# Tuning a minibinder against a PaaI family thioesterase

The target was a PaaI family thioesterase from a Chloroflexota bacterium.

Target sequence: MPVPDLDDWLGRWETAAHRALGLRGETIESGYSSFTVERPDGADDMLLRSAINIAADIAAISAVQARIEEGVQMPNGTAELHLSFIGEPPDVTTVDARVIHWTDYTAHLELQARTPDGELAAVGLTTYSLRPLSPGGGQSS

Starting minibinder: LSEEERERLILYAEITDPEGETLEVYVDETMSLGLARVILFVAAAFLRELIEESKDNPELRRQHIEQLRRVREAQRKLASR

The predicted pose of the binder on its target:
Amino acid sequence: MPVPDLDDWLGRWETAAHRALGLRGETIESGYSSFTVERPDGADDMLLRSAINIAADIAAISAVQARIEEGVQMPNGTAELHLSFIGEPPDVTTVDARVIHWTDYTAHLELQARTPDGELAAVGLTTYSLRPLSPGGGQSS
Amino acid sequence: LSEEERERLILYAEITDPEGETLEVYVDETMSLGLARVILFVAAAFLRELIEESKDNPELRRQHIEQLRRVREAQRKLASR
Repeated sequence: MPVPDLDDWLGRWETAAHRALGLRGETIESGYSSFTVERPDGADDMLLRSAINIAADIAAISAVQARIEEGVQMPNGTAELHLSFIGEPPDVTTVDARVIHWTDYTAHLELQARTPDGELAAVGLTTYSLRPLSPGGGQSS
Repeated sequence: LSEEERERLILYAEITDPEGETLEVYVDETMSLGLARVILFVAAAFLRELIEESKDNPELRRQHIEQLRRVREAQRKLASR
């Protein structure tokens, strides 16, 4: 039997979005993630800055989700994200997100965006909301 | 969407795949300009893929072409701001 069409449809949208915005995942580890953004064809600086912000959000989500222990907490979404650009956005940028503080209710992450030469293009912070569950989901953990 | 949200819409589209499932795409006046432009940019790219995939389904292809036209109109309107 075919998989649920809604799930396939959302996945197609997400794949199309990553492709259109020039996003590519590099590394996803517990509490750390990095994504590269290449300026999309026809994108001006405003759109590129927005693509880089989206990459930062995705990197943070990926870093948090890779760290969450099943049955201990649930992801609850980005609470705040701020990325400050240093000048004009470069055509190619790698954005990383690193957890710097973790509580029952919140993950705090540092964001950095760098050119291939290692020059800093943006810095920021993001907070990700968590929802604690019963210890071990009502069982031992 | 709430009635207030509908009154603030710049774009609303239910994009249908060949199998009949739909995805809501919308942009309203409360969104930042950057987010609005990203959504429209992605929607345009997505619709172009669907138009190529639906060449053997004229009714669906016509829907996607009309939706792409509306997305591009919204892009131009936002670009003039």

All structures were predicted, and each substitution's effect on binding was computed rather than measured.

## Gln67 to Asn

Changing glutamine 67 to asparagine, in the binder's third helix, was predicted to improve binding. Neither amide held a steady contact with the target, so the interface offered no explanation. This design became the reference, the basis for further substitutions until another outranked it.

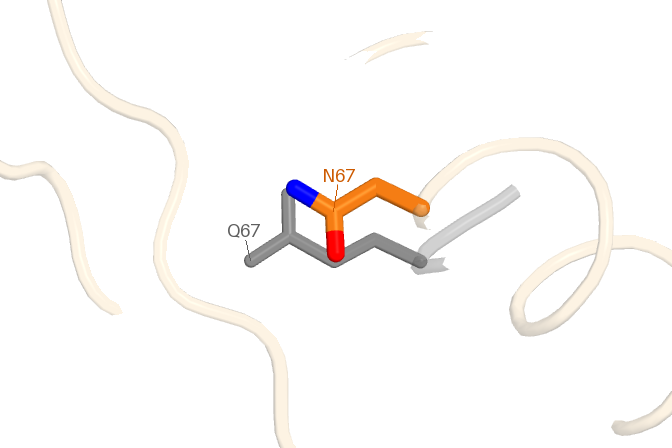
Glutamine 67 to asparagine, with the old side chain gray, the new one orange and no target residue (blue in close-ups) near enough to draw. Only one of the repeated predictions is pictured each time, with dashes for its possible hydrogen bonds; the text goes by what most predictions agree on, which may be fewer bonds.

## Ile15 to Val, Leu23 to Tyr

Isoleucine 15 to valine and leucine 23 to tyrosine, in the first and second strands, together ranked lower. Ile15 had packed against the target's Trp9 and made a backbone hydrogen bond to it; valine did neither. Tyr23 kept leucine's contact with target Trp13 but lost Trp9, as did the binder's Asp17 and Phe46. Uncovering that large tryptophan ring probably accounted for the drop.

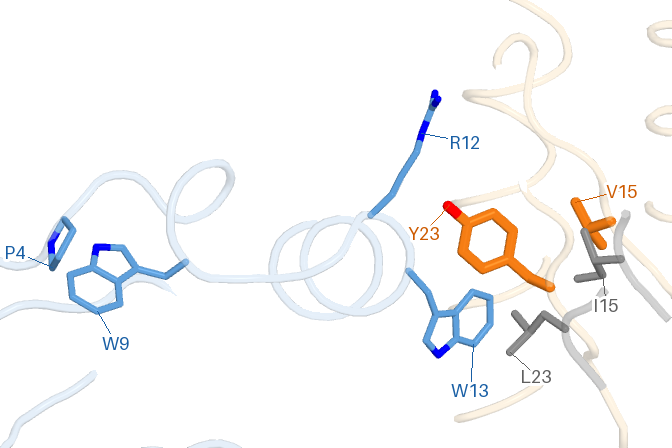
The Val15 and Tyr23 substitutions with target Pro4, Trp9, Arg12 and Trp13.

## Glu19 to Asp, Ala74 to Lys, Lys77 to Glu

Glutamate 19 to aspartate in a loop, plus alanine 74 to lysine and lysine 77 to glutamate in the third helix, made the design far less likely to bind, by the model. It could not be placed reliably on the target. None of the original residues had a steady target contact, leaving the cause unclear.

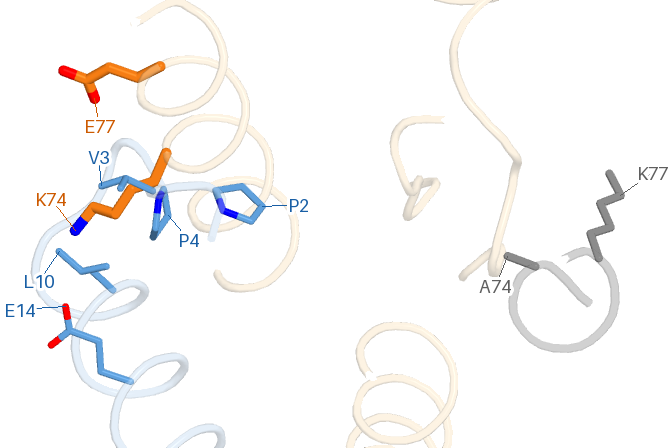
The Lys74 and Glu77 substitutions laid onto the reference pose, with target Pro2, Val3, Pro4, Leu10 and Glu14.

## Ile15 to Thr, Leu23 to Tyr, Leu50 to Ile

Combining isoleucine 15 to threonine, leucine 23 to tyrosine and, in the second helix, leucine 50 to isoleucine was expected to reduce affinity. All three positions let go of the target's Trp9, along with binder Asp17 and Phe46. Tyr23 lay against target Arg12 and Trp13, while Ile50 only grazed Arg12. Again, poorer coverage of Trp9 seemed the likely cost.

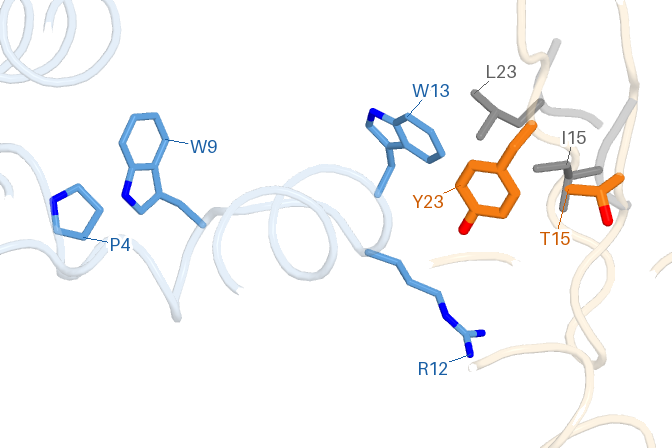
The Thr15 and Tyr23 substitutions with target Pro4, Trp9, Arg12 and Trp13.

## Leu35 to Phe, Phe41 to Gln, Leu50 to Ile

Three second-helix substitutions, leucine 35 to phenylalanine, phenylalanine 41 to glutamine and leucine 50 to isoleucine, were predicted to impair binding severely. No dependable pose emerged. Leu35 had only brushed the target's Ser50, and Leu50 had rested on Trp9, but Phe41 had covered target Ala20, Leu21, Pro40 and Leu47. Polar glutamine would suit that greasy patch poorly, although its effect was not isolated.

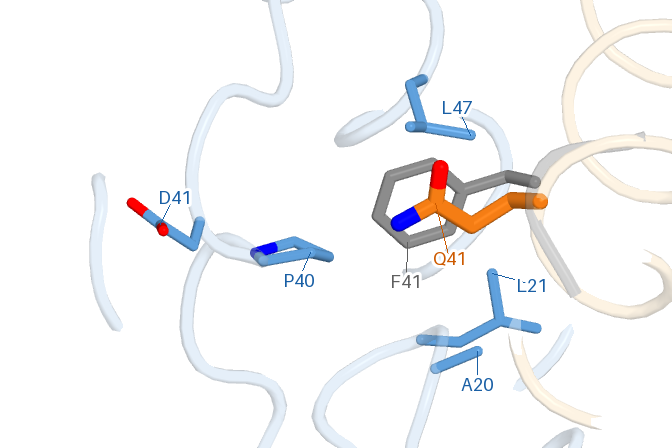
The Gln41 substitution with target Ala20, Leu21, Pro40, Asp41 and Leu47.

## Gln75 to Glu, Lys77 to Glu

Glutamine 75 to glutamate with lysine 77 to glutamate ranked higher and became the reference. Neither third-helix position touched the target steadily, before or after, so contacts did not explain the gain. Glu77 had also appeared in a design that ranked far lower, a reminder that one member of a group cannot be judged by the group's result.

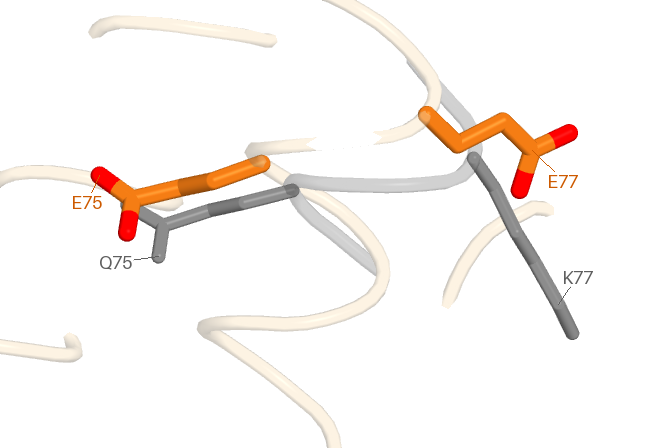
The Glu75 and Glu77 substitutions, with no target residue close enough to draw.

## Glu21 to Asn, Leu23 to Ile, Arg62 to Glu

Glutamate 21 to asparagine and leucine 23 to isoleucine in the second strand, with arginine 62 to glutamate in the third helix, were expected to enhance affinity. Glu21 had merely skimmed the target's Trp9. Asn21 hydrogen-bonded to the backbone of target Pro4 and Leu6, packed against Asp5, Leu6 and Trp9, and made a backbone hydrogen bond to Trp9. Its amide can donate hydrogen bonds, which a charged carboxylate cannot.

Ile23 added target Leu10 to leucine's contacts with Trp9 and Trp13, while position 62 stayed clear of the target. The strand changes looked the likelier contributors, and all three substitutions entered the reference.

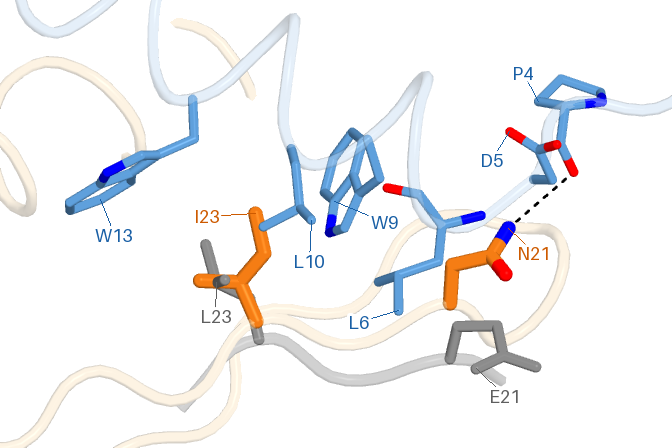
The Asn21 and Ile23 substitutions with target Pro4, Asp5, Leu6, Trp9, Leu10 and Trp13.

## Glu19 to Phe, Thr22 to Leu

With glutamate 19 to phenylalanine and threonine 22 to leucine, the design ranked far lower. Glu19 had by now settled against the target's Val3, and second-strand Thr22 had lightly touched Leu6 and Trp9. Neither replacement found a steady partner, and the binder shifted. Its Ile15 gained target Trp13, but Ile15 and Asp17 lost their hold on Trp9, and Asn21 its bond to Pro4. Extra hydrophobic bulk here apparently disturbed the fit.

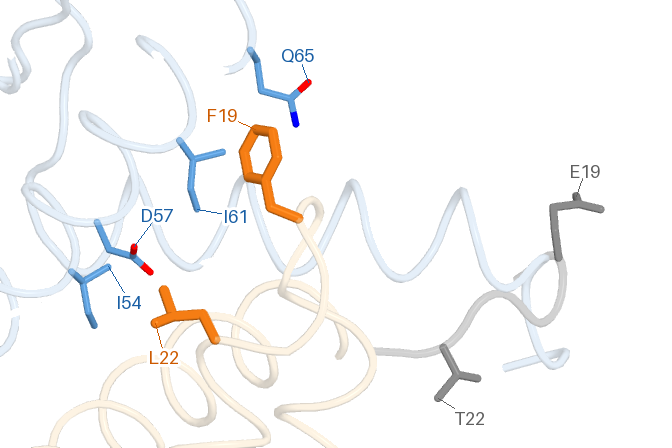
The Phe19 and Leu22 substitutions, with the old binder laid onto the new pose and target Ile54, Asp57, Ile61 and Gln65 drawn.

## Leu33 to Ala

On its own, leucine 33 to alanine was predicted to weaken binding greatly. This second-helix leucine had packed against the target's Met46, which alanine's methyl group scarcely reached. The position seemed to need enough nonpolar length to meet the methionine.

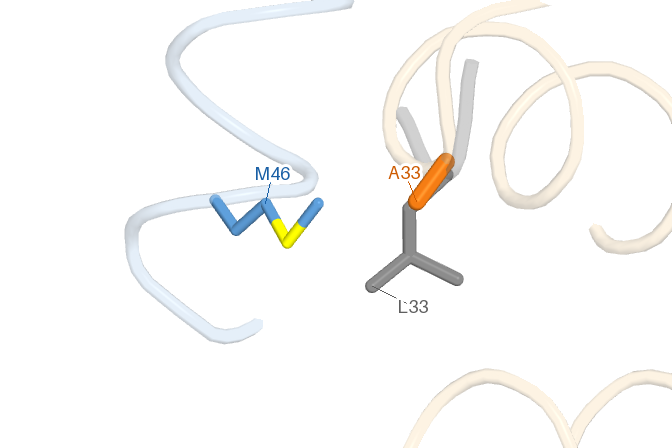
The Ala33 substitution with target Met46.

## Asn21 to Arg, Gly34 to Pro, Phe46 to Leu

Asparagine 21 to arginine, joined by glycine 34 to proline and phenylalanine 46 to leucine in the second helix, was expected to reduce affinity sharply. Arg21 kept the hydrogen bond to target Pro4 but not those to Leu6 and Trp9. Pro34 pressed on target Met46, which glycine had only grazed. Leu46 retained Trp13 and Ala16 but lost Trp9 and Arg12.

The binder's Ile15 also lost its bond to Trp9, and Ile23 left Leu10 and Trp13. With losses so widespread, no single substitution could be blamed.

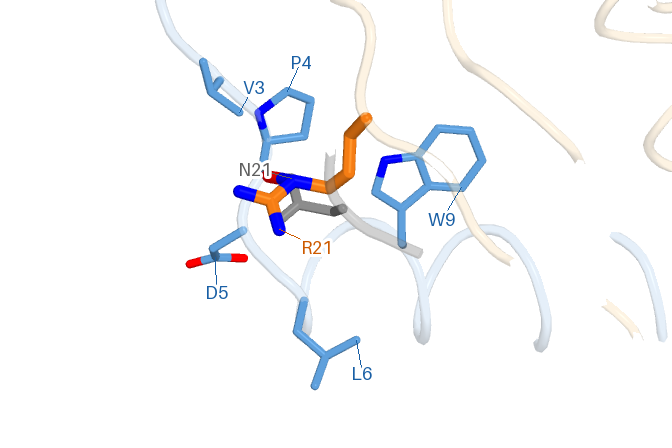
The Arg21 substitution with target Val3, Pro4, Asp5, Leu6 and Trp9.

## Asn21 to Leu

Asparagine 21 to leucine alone ranked lower. Leucine lay against the target's Pro4 and Asp5, but the position's hydrogen bonds and its packing on Leu6 and Trp9 disappeared. Binder Glu19 also left target Val3, and binder Val38 left Ser50. Since leucine is close to asparagine in size, the result suggested that the polar amide mattered more than filling the space.

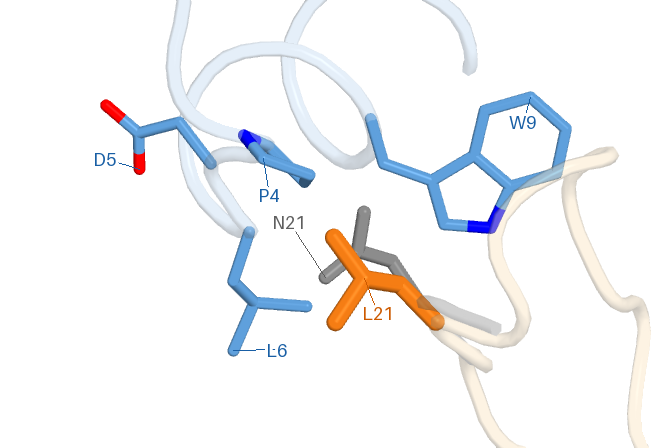
The Leu21 substitution with target Pro4, Asp5, Leu6 and Trp9.

## Thr16 to Ser, Val25 to Lys

Threonine 16 to serine and valine 25 to lysine, one in each strand, left the design much less likely to bind, by the model. Thr16 had just brushed the target's Trp9, and Val25 had packed on Trp13; neither replacement held a contact. The pose moved, separating binder Ile15 and Asp17 from Trp9, and Glu19 from Val3. Charged lysine may have been a poor partner for Trp13, and losing both beta-branched residues may have loosened the strands.

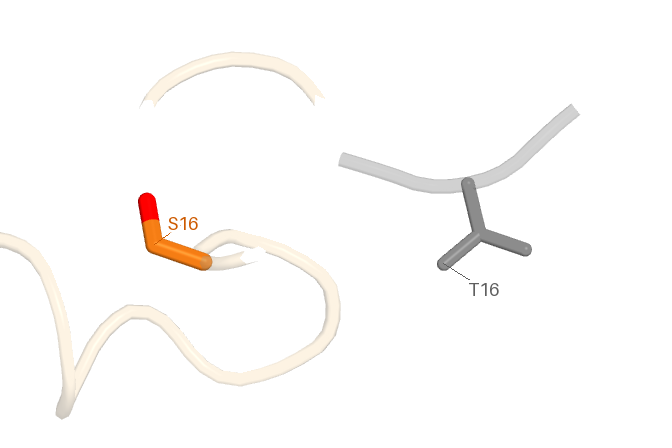
The Ser16 substitution, with the old binder laid onto the new pose and no target residue within drawing range.

## Glu19 to Lys, Ile23 to Leu, Leu35 to Phe

Glutamate 19 to lysine, isoleucine 23 to leucine and leucine 35 to phenylalanine were together predicted to impair binding. Lys19 lost the target's Val3, Leu23 kept only Trp13, and binder Asn21 no longer bonded to Pro4 or Leu6. Phe35 reached target Ile54, but this apparently did not make up for the losses around the strands.

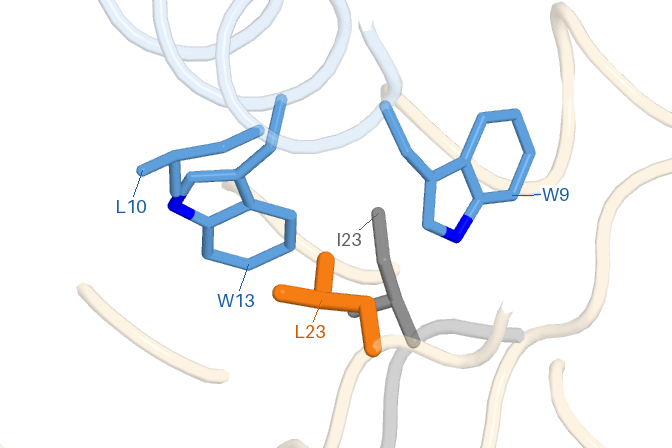
The Leu23 substitution with target Trp9, Leu10 and Trp13.

## Leu33 to Tyr, Val42 to Leu, Glu49 to Lys

A design carrying leucine 33 to tyrosine, valine 42 to leucine and glutamate 49 to lysine, all in the second helix, ranked much lower. Its placement was uncertain. Leu33 had met the target's Met46, and Val42 had nestled among Trp13, Ala17 and Leu21, so larger residues may have crowded them. Glu49 had formed salt bridges with target Arg12 and Arg19, which would tend to repel lysine.

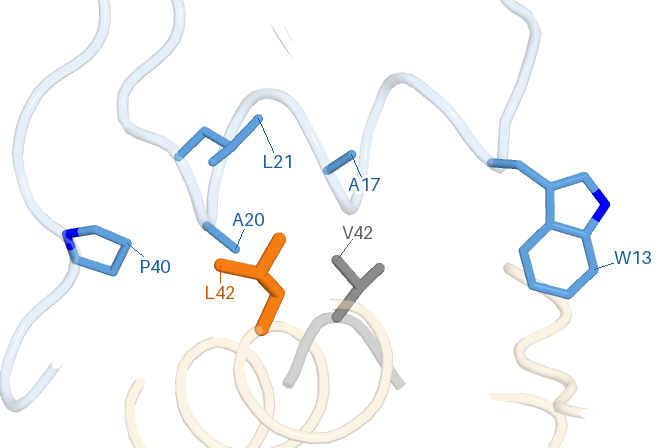
The Leu42 substitution with target Trp13, Ala17, Ala20, Leu21 and Pro40.

## Thr16 to Met, Asn21 to His, Val38 to Tyr

Threonine 16 to methionine, asparagine 21 to histidine and valine 38 to tyrosine were predicted to weaken binding drastically. The model found no convincing arrangement. Thr16 had contributed little contact, but Asn21 had anchored the target's N-terminal stretch, and second-helix Val38 had sat among target Leu21, Leu47, Ser50 and Ile54. A ring might have been too bulky at either site.

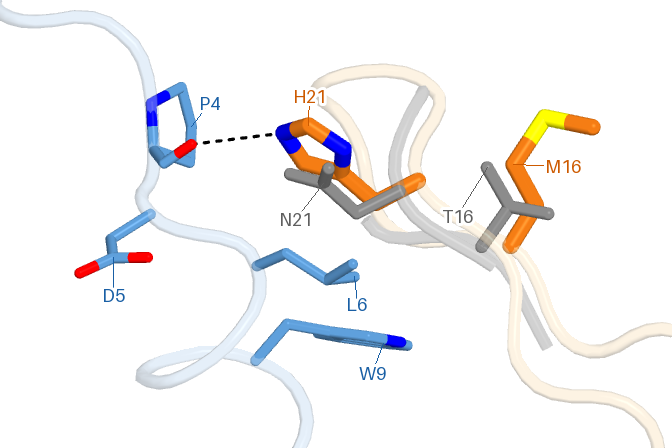
The Met16 and His21 substitutions with target Pro4, Asp5, Leu6 and Trp9.

## Thr16 to Ile, Ile23 to Met, Val38 to Thr

The model considered binding less likely after threonine 16 to isoleucine, isoleucine 23 to methionine and valine 38 to threonine. Positions 16 and 23 kept their target partners. Thr38 held target Leu21 and hydrogen-bonded to Ser50 but lost Leu47 and Ile54, perhaps a poor trade in a mostly nonpolar pocket. Binder Ile15 also lost its bond to Trp9, and Asn21 its packing on Asp5 and bond to Leu6.

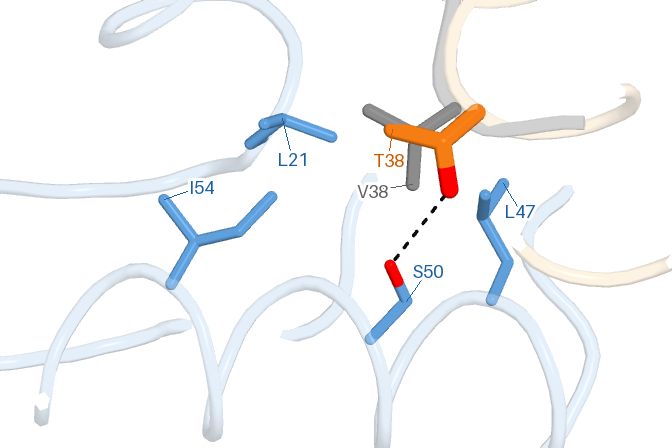
The Thr38 substitution with target Leu21, Leu47, Ser50 and Ile54.

## Phe46 to Leu

By itself, phenylalanine 46 to leucine was expected to reduce affinity substantially. Leucine touched the same target residues: Trp9, Arg12, Trp13 and Ala16. Elsewhere, binder Ile15 gained packing on Trp9, but Glu19 left Val3, and Asn21 lost its bonds to Pro4 and Leu6. A broad aromatic ring may have filled the space beside the tryptophans better, steadying the strands as well.

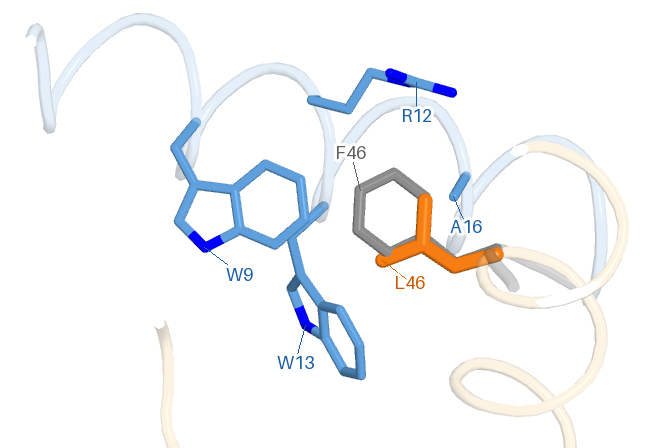
The Leu46 substitution with target Trp9, Arg12, Trp13 and Ala16.

## Glu53 to Tyr

The single substitution of glutamate 53 to tyrosine ranked far lower. No reliable pose remained. From the second helix, Glu53 had formed a salt bridge with the target's Arg12. Neutral tyrosine could not replace that charge pairing, which probably helped position the helix.

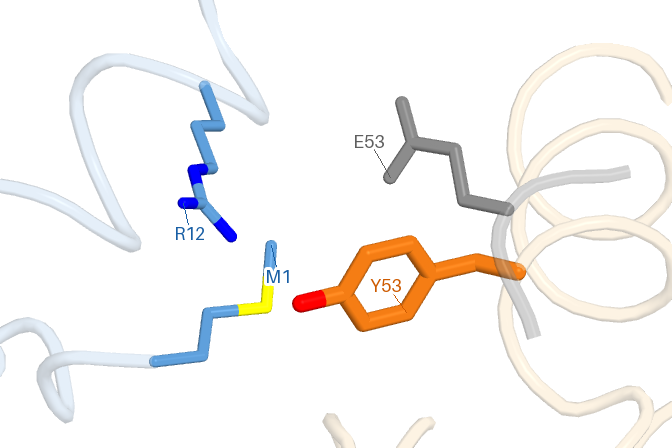
The Tyr53 substitution with target Met1 and Arg12.

## What the predictions favor

The best design carried Asn21, Ile23, Glu62, Asn67, Glu75 and Glu77. It ranked far higher than the start, with a confidently predicted interface.

Final sequence: LSEEERERLILYAEITDPEGNTIEVYVDETMSLGLARVILFVAAAFLRELIEESKDNPELREQHIENLRRVREAERELASR

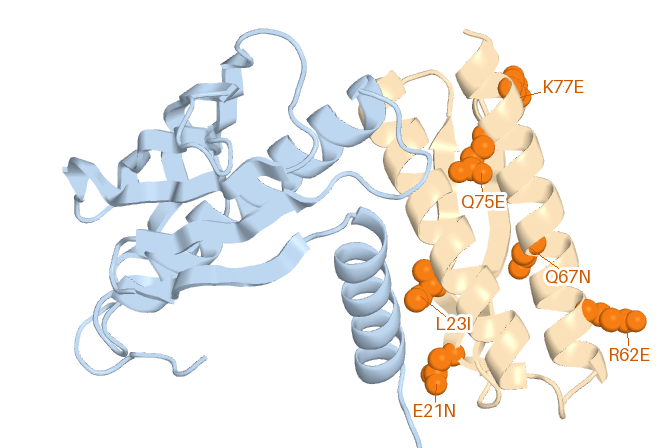
The final complex, with the target pale blue, the binder pale orange and side chains that differ from the start as orange spheres.

The predictions favored enclosing the target's Trp9 and Trp13. Binder Ile15, Asp17, Ile23 and Val25 approached them from the strands, and Val42, Ala43, Phe46 and Leu50 from the second helix. Position 46 preferred an aromatic ring to leucine, while position 21 preferred asparagine, whose amide could bond to the target's N-terminal backbone.

The neighboring nonpolar surface called for closely fitted hydrophobic residues: binder Leu33 against target Met46, Val38 among Leu21, Leu47 and Ile54, and Phe41 over Ala20, Pro40 and Leu47. Around the edge, the predictions favored complementary charges, with binder Glu49 and Glu53 facing target Arg12 and Arg19, and binder Arg37 facing Asp44.

The clearest things to avoid, each tested alone, were alanine at binder position 33, leucine at 21 or 46, and tyrosine at 53. Grouped substitutions also cautioned, less conclusively, against polar residues at 25, 38 and 41, added bulk at 38 and 42, and a positive charge at 49.